User: The target is the carrier domain of the nonribosomal peptide synthetase vlms from Lecanicillium sp.: GSCRTTLGKVAADIFEMNVETLDWDMSFIQMGGDSILAIDFIVRCRDEGIWVDMMDLLTVDTLAELADSIDEQN

The starting antibody Fv is: VH: QVQLQESGPGLVKPSETLSLTCTVSGFSVSKLIWHWVRQAPGKGLEWLGVIGSLGTTIYNTPFTSRLTISVDTSKNQFSLKLSSVTAADTAVYYCARSVIGLFYHWGQGTLVTVSS VL: EIVLTQSPDFQSVTPKEKVTITCRASQSVEAYLHWYQQKPDQSPKLLIKHASELESGIPSRFSGSGSGTDFTLTINSLEAEDAATYYCQQSASALLTFGQGTKLEIK

Where do they meet?

Reply: On helices and loops that mix hydrophobic W51, M55 and I70 with acidic D53, D56, D61, E65 and E72. Target residues have no prefix, while H: and L: mark the antibody's heavy and light chains, each numbered sequentially. Every structure and outcome here is predicted by computation, and none is measured.

User: H:L54, in CDR-H2, rests against D61. What does H:L54K do?

Reply: It scores above the start and becomes the working design. The lysine still lies against D61 and adds a backbone hydrogen bond to it. A positive side chain probably suits this acidic neighbour.

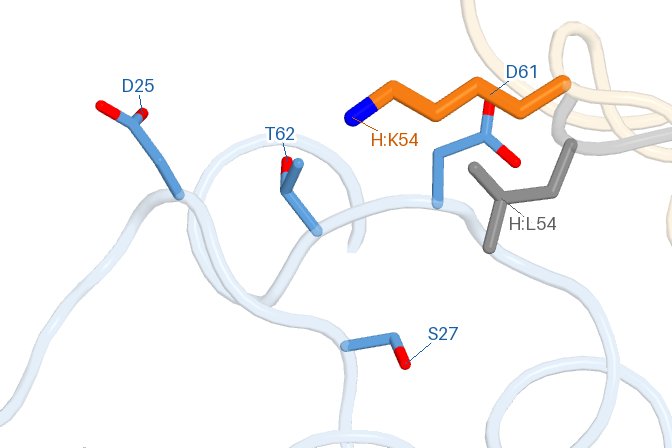
H:L54K near D61 and T62, with the old side chain gray, the new one orange and target residues blue. In every panel, a dashed line is a polar contact in that particular model; the discussion ignores those that don't recur across predictions.

User: And H:I33Q? That CDR-H1 isoleucine touches M55, D56, T59 and V60.

Reply: This mutant scores below the working design. Glutamine keeps M55 and hydrogen-bonds to T59, but that seems not to repay the lost packing in this setting.

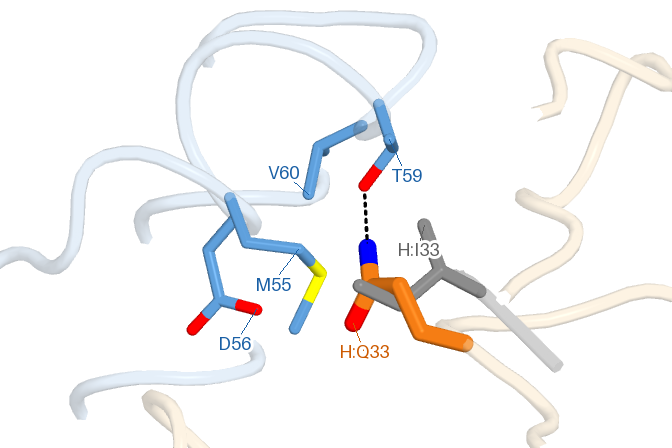
H:I33Q among M55, D56, T59 and V60.

User: What about H:G52T + L:H50S? The glycine grazes T59 and D61, while the histidine packs against W51 and hydrogen-bonds to it.

Reply: The pair scores far below the working design, and no reliable pose emerges. Threonine may crowd CDR-H2, or serine may be too short to reach W51, but their effects cannot be separated.

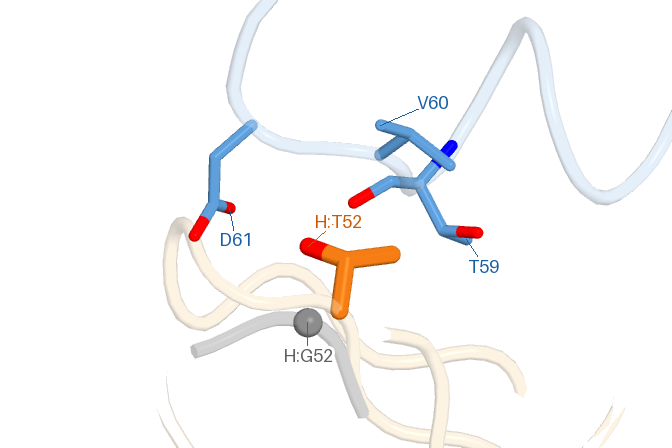
H:G52T laid onto the earlier design's pose, beside T59, V60 and D61.

User: L:A94, in CDR-L3, only brushes M54, M55 and L58. How does L:A94K fare?

Reply: It scores about level, so alanine stays. Lysine does pack against L58, but this contact apparently adds little.

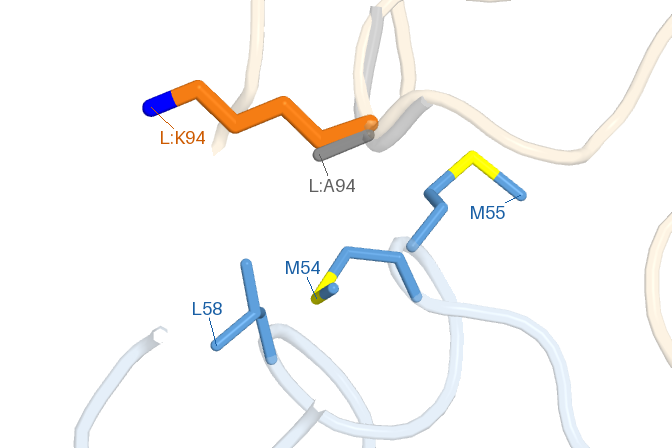
L:A94K beside M54, M55 and L58.

User: In CDR-H3, H:I100 sits against W51, V52, S69 and I70. What happens with H:I100W?

Reply: Tryptophan scores far below isoleucine. The antibody cannot be placed with confidence, so it is only an inference that the large ring does not fit.

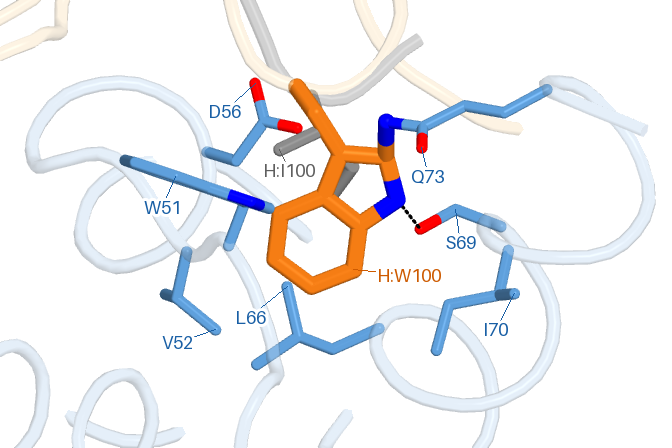
H:I100W with W51, V52, S69 and I70.

User: And H:I100G, replacing that same side chain?

Reply: That also scores far below the working design. Glycine makes a backbone hydrogen bond to D56 but offers no side chain, probably leaving the hydrophobic patch poorly covered.

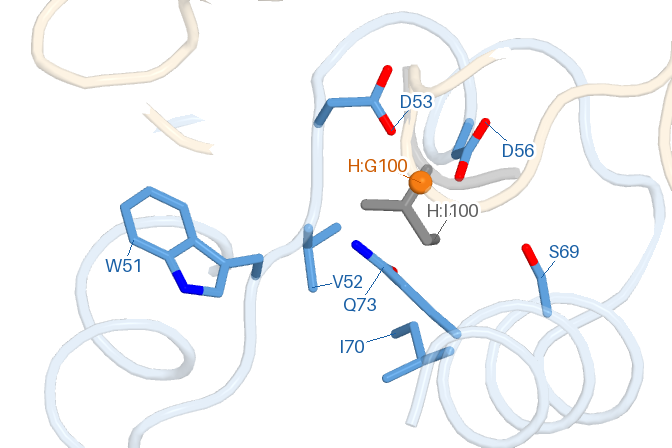
H:I100G near W51, D56 and I70.

User: H:K54H + H:I58V changes the CDR-H2 residues touching D61 and T59, respectively. What is the result?

Reply: Together they score far below the working design, with no dependable pose. Histidine is mostly neutral and valine is shorter, so lost charge attraction or lost packing could be responsible.

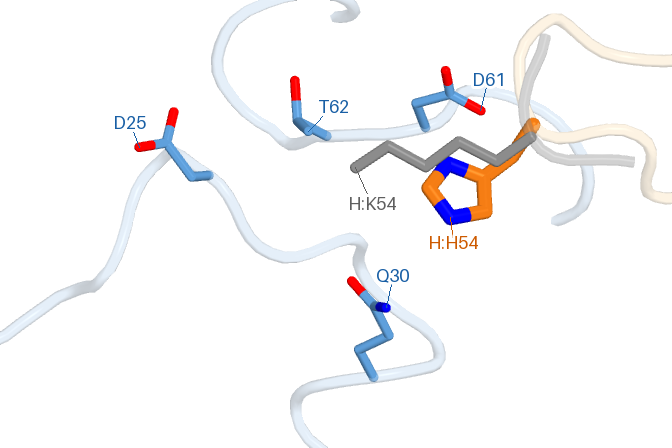
H:K54H near Q30, D61 and T62.

User: H:L32, in CDR-H1, leans on E65 and S69. What does H:L32G give?

Reply: It scores far above the working design and replaces it. Glycine hardly reaches E65, but hydrogen bonds form from H:S53 to E65 and from the H:G101 backbone to D56. Removing a bulky, greasy group beside an acid may let the surrounding loops settle better.

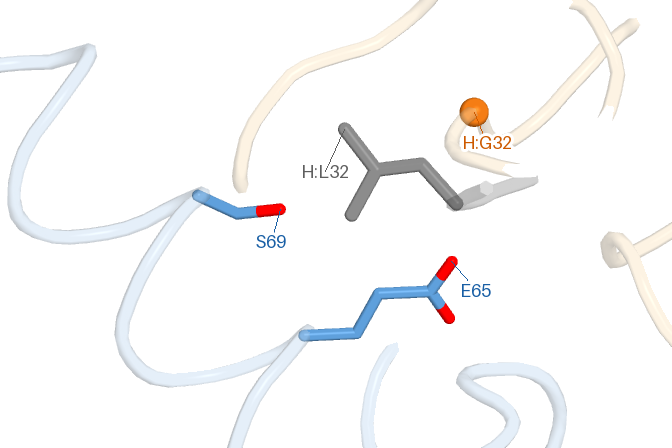
H:L32G beside E65 and S69.

User: How about H:G52T + H:I100P? The glycine skims T59 and D61, and the isoleucine still meets W51, V52, S69 and I70.

Reply: This mutant scores far below the working design, and its pose is uncertain. Proline removes a backbone hydrogen-bond donor and could distort CDR-H3, though threonine may also contribute.

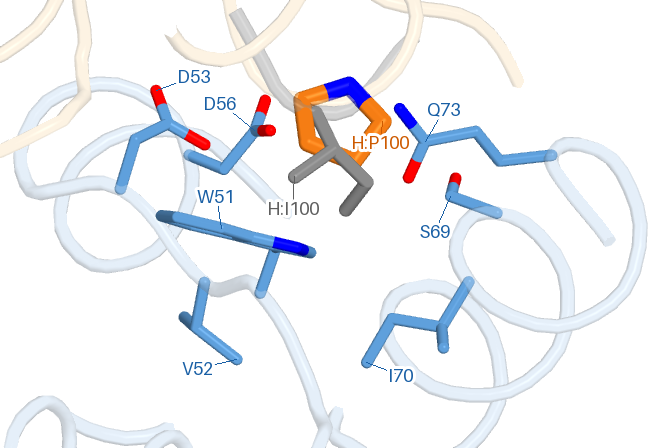
H:I100P laid onto the earlier design's pose, near W51, D56 and I70.

User: H:Y104, in CDR-H3, lies against Q73. What about H:Y104L?

Reply: Leucine scores below tyrosine. It scarcely reaches Q73, while H:I100 trades W51 and V52 for Q73 and H:G101 loses its bond to D56. The ring may help position the loop.

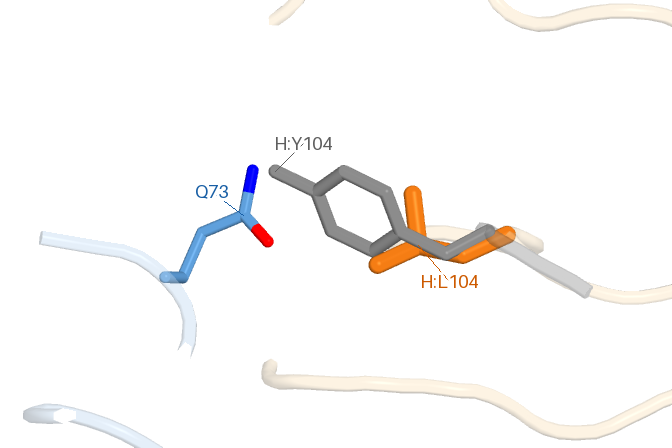
H:Y104L beside Q73.

User: And H:I33Q + H:G101S? The isoleucine now touches M55, T59 and V60, and the glycine's backbone bonds to D53 and D56.

Reply: The pair scores above the working design, and both swaps carry forward. Glutamine packs against M55. Serine keeps the backbone bond to D56 and both packs against and hydrogen-bonds to D53, plausibly a good match for a small hydroxyl side chain. H:I33Q alone scores below its parent, which points toward serine, but that comparison lacks H:L32G, so the credit remains unsettled.

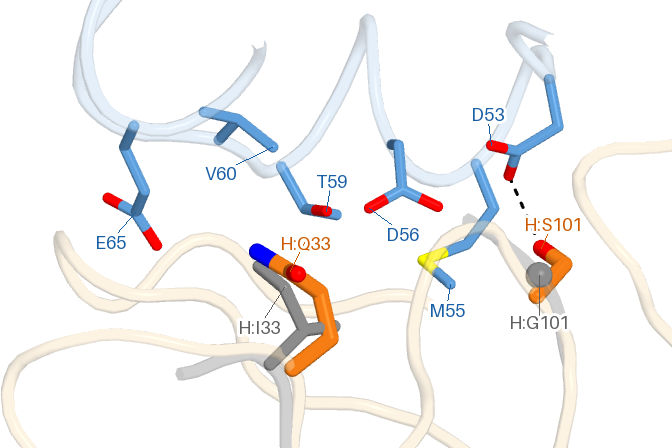
H:I33Q + H:G101S with D53, M55, D56 and T59.

User: H:I100 now rests on S69 and I70. How does H:I100S do?

Reply: It scores below the new working design. Serine hydrogen-bonds to D56 and the W51 backbone, but these bonds apparently cannot replace the nonpolar packing.

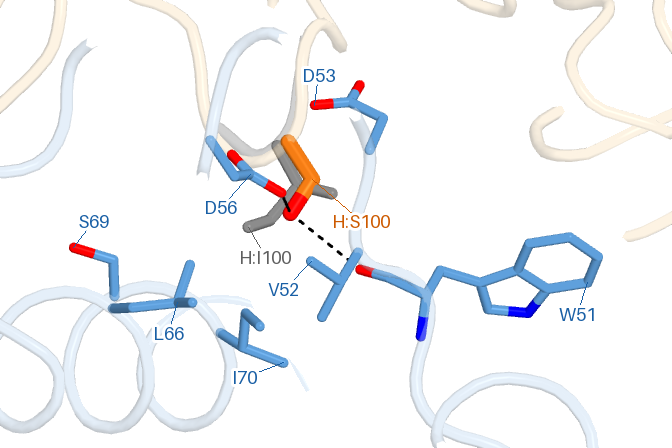
H:I100S near W51, D56, S69 and I70.

User: What if H:I100G replaces that contact with S69 and I70 in this background?

Reply: Glycine again scores below isoleucine, though by less than before. Its only contact is a backbone bond to D56, and H:S101 loses its bond to D53. Missing packing is again a likely cost.

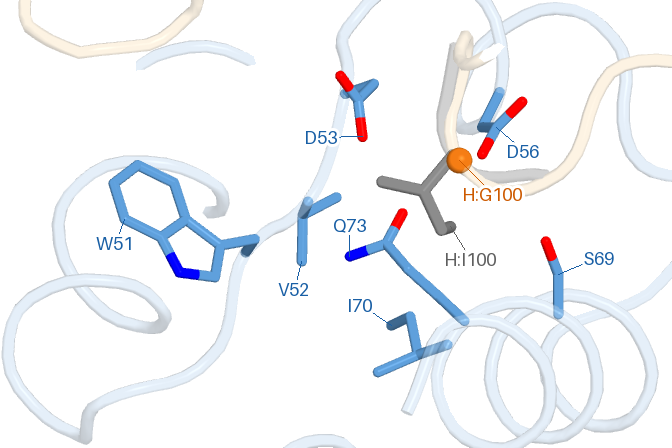
H:I100G with D53, D56, S69 and I70.

User: H:I100Y + L:Y32T changes that isoleucine and a CDR-L1 tyrosine that lies against W51 and bonds to the V52 backbone. What follows?

Reply: The mutant scores far below the working design. H:Y100 meets W51 and Q73 instead of S69 and I70, while L:T32 makes no lasting contact. Either change could account for the drop.

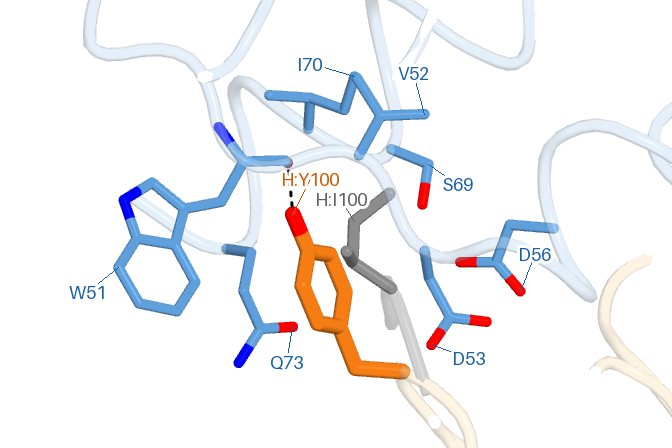
H:I100Y among W51, S69, I70 and Q73.

User: And H:G32D + H:I100L? The glycine's backbone bonds to E65, and the isoleucine covers S69 and I70.

Reply: This combination scores far below the working design. Leucine keeps both contacts and adds Q73. Aspartate keeps the backbone bond but puts a negative charge near E65. Repulsion is plausible, although neither swap is tested alone.

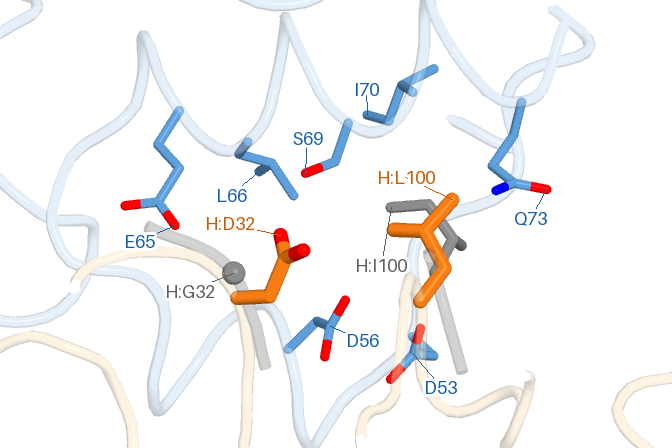
H:G32D + H:I100L near E65, S69, I70 and Q73.

User: Framework residue L:K49 hydrogen-bonds to the Q73 backbone, and L:E53 in CDR-L2 to W51. What does L:K49S + L:E53N do?

Reply: It scores below the working design. Both bonds disappear, as does the one from L:H50 to W51. The shorter side chains probably cannot span the gaps.

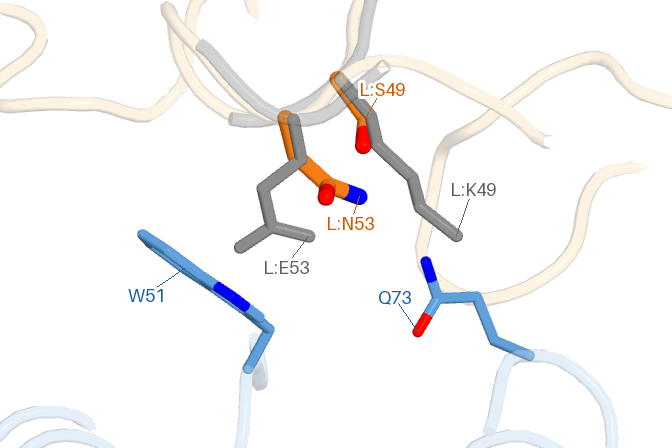
L:K49S + L:E53N with W51 and Q73.

User: In CDR-H2, H:S53 hydrogen-bonds to E65 and the D61 backbone. How does H:S53L compare?

Reply: Leucine scores far below serine. It gains a backbone-to-backbone bond with T59, but presses against D61 and E65 without bonding to either, and H:G32 loses its bond to E65. Covering acids with a nonpolar group is likely costly.

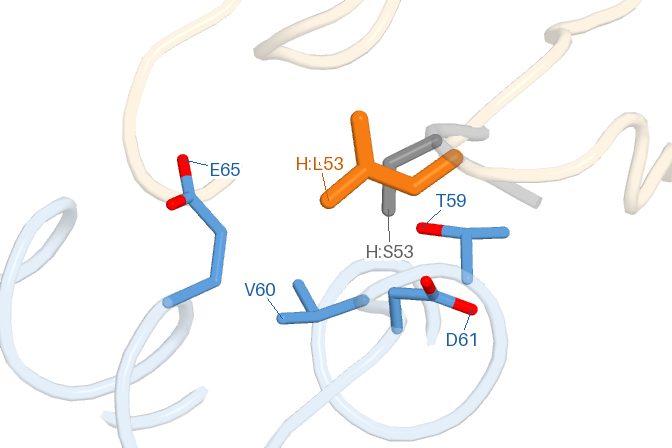
H:S53L beside T59, D61 and E65.

User: H:V50, in the same loop, touches M55. What about H:V50L?

Reply: The two score about the same, so valine stays. Leucine reaches T59 as well as M55, but gains and losses among neighbouring contacts may cancel out.

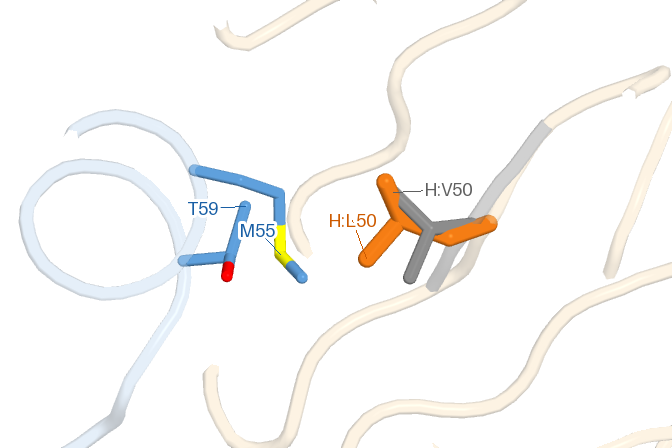
H:V50L beside M55 and T59.

User: Which design is best overall?

Reply: The one carrying H:L32G + H:I33Q + H:L54K + H:G101S. It scores far above the start and has a confidently predicted interface, in which H:K54 forms a salt bridge with D61. Its sequence is: VH: QVQLQESGPGLVKPSETLSLTCTVSGFSVSKGQWHWVRQAPGKGLEWLGVIGSKGTTIYNTPFTSRLTISVDTSKNQFSLKLSSVTAADTAVYYCARSVISLFYHWGQGTLVTVSS VL: EIVLTQSPDFQSVTPKEKVTITCRASQSVEAYLHWYQQKPDQSPKLLIKHASELESGIPSRFSGSGSGTDFTLTINSLEAEDAATYYCQQSASALLTFGQGTKLEIK

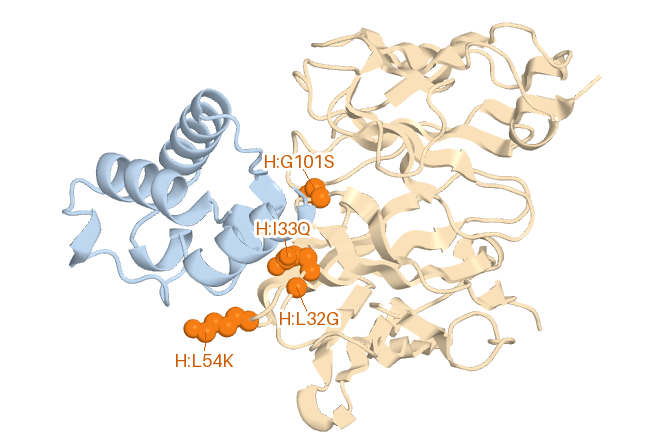
The whole final complex, target pale blue and binder pale orange, with side chains that differ from the start as orange spheres.

User: What does this target want from a binder?

Reply: Along the acidic surface, the predictions favor small or complementary residues: glycine at H:32 and serine at H:53 beside E65, lysine at H:54 beside D61, and serine at H:101 beside D53, accompanied by glutamine at H:33.

For packing, they favor isoleucine at H:100 against S69 and I70, with tyrosine at H:104 in the same loop. They also favor keeping L:Y32, L:H50 and L:E53 around W51 and L:K49 at Q73, though that evidence comes from paired swaps. Near M55, H:50 and L:94 each tolerate a larger residue.

They argue against a tiny, small polar or very bulky residue at H:100, against leucine at H:32 or H:53, and, less certainly, against threonine at H:52 or negative charge next to E65.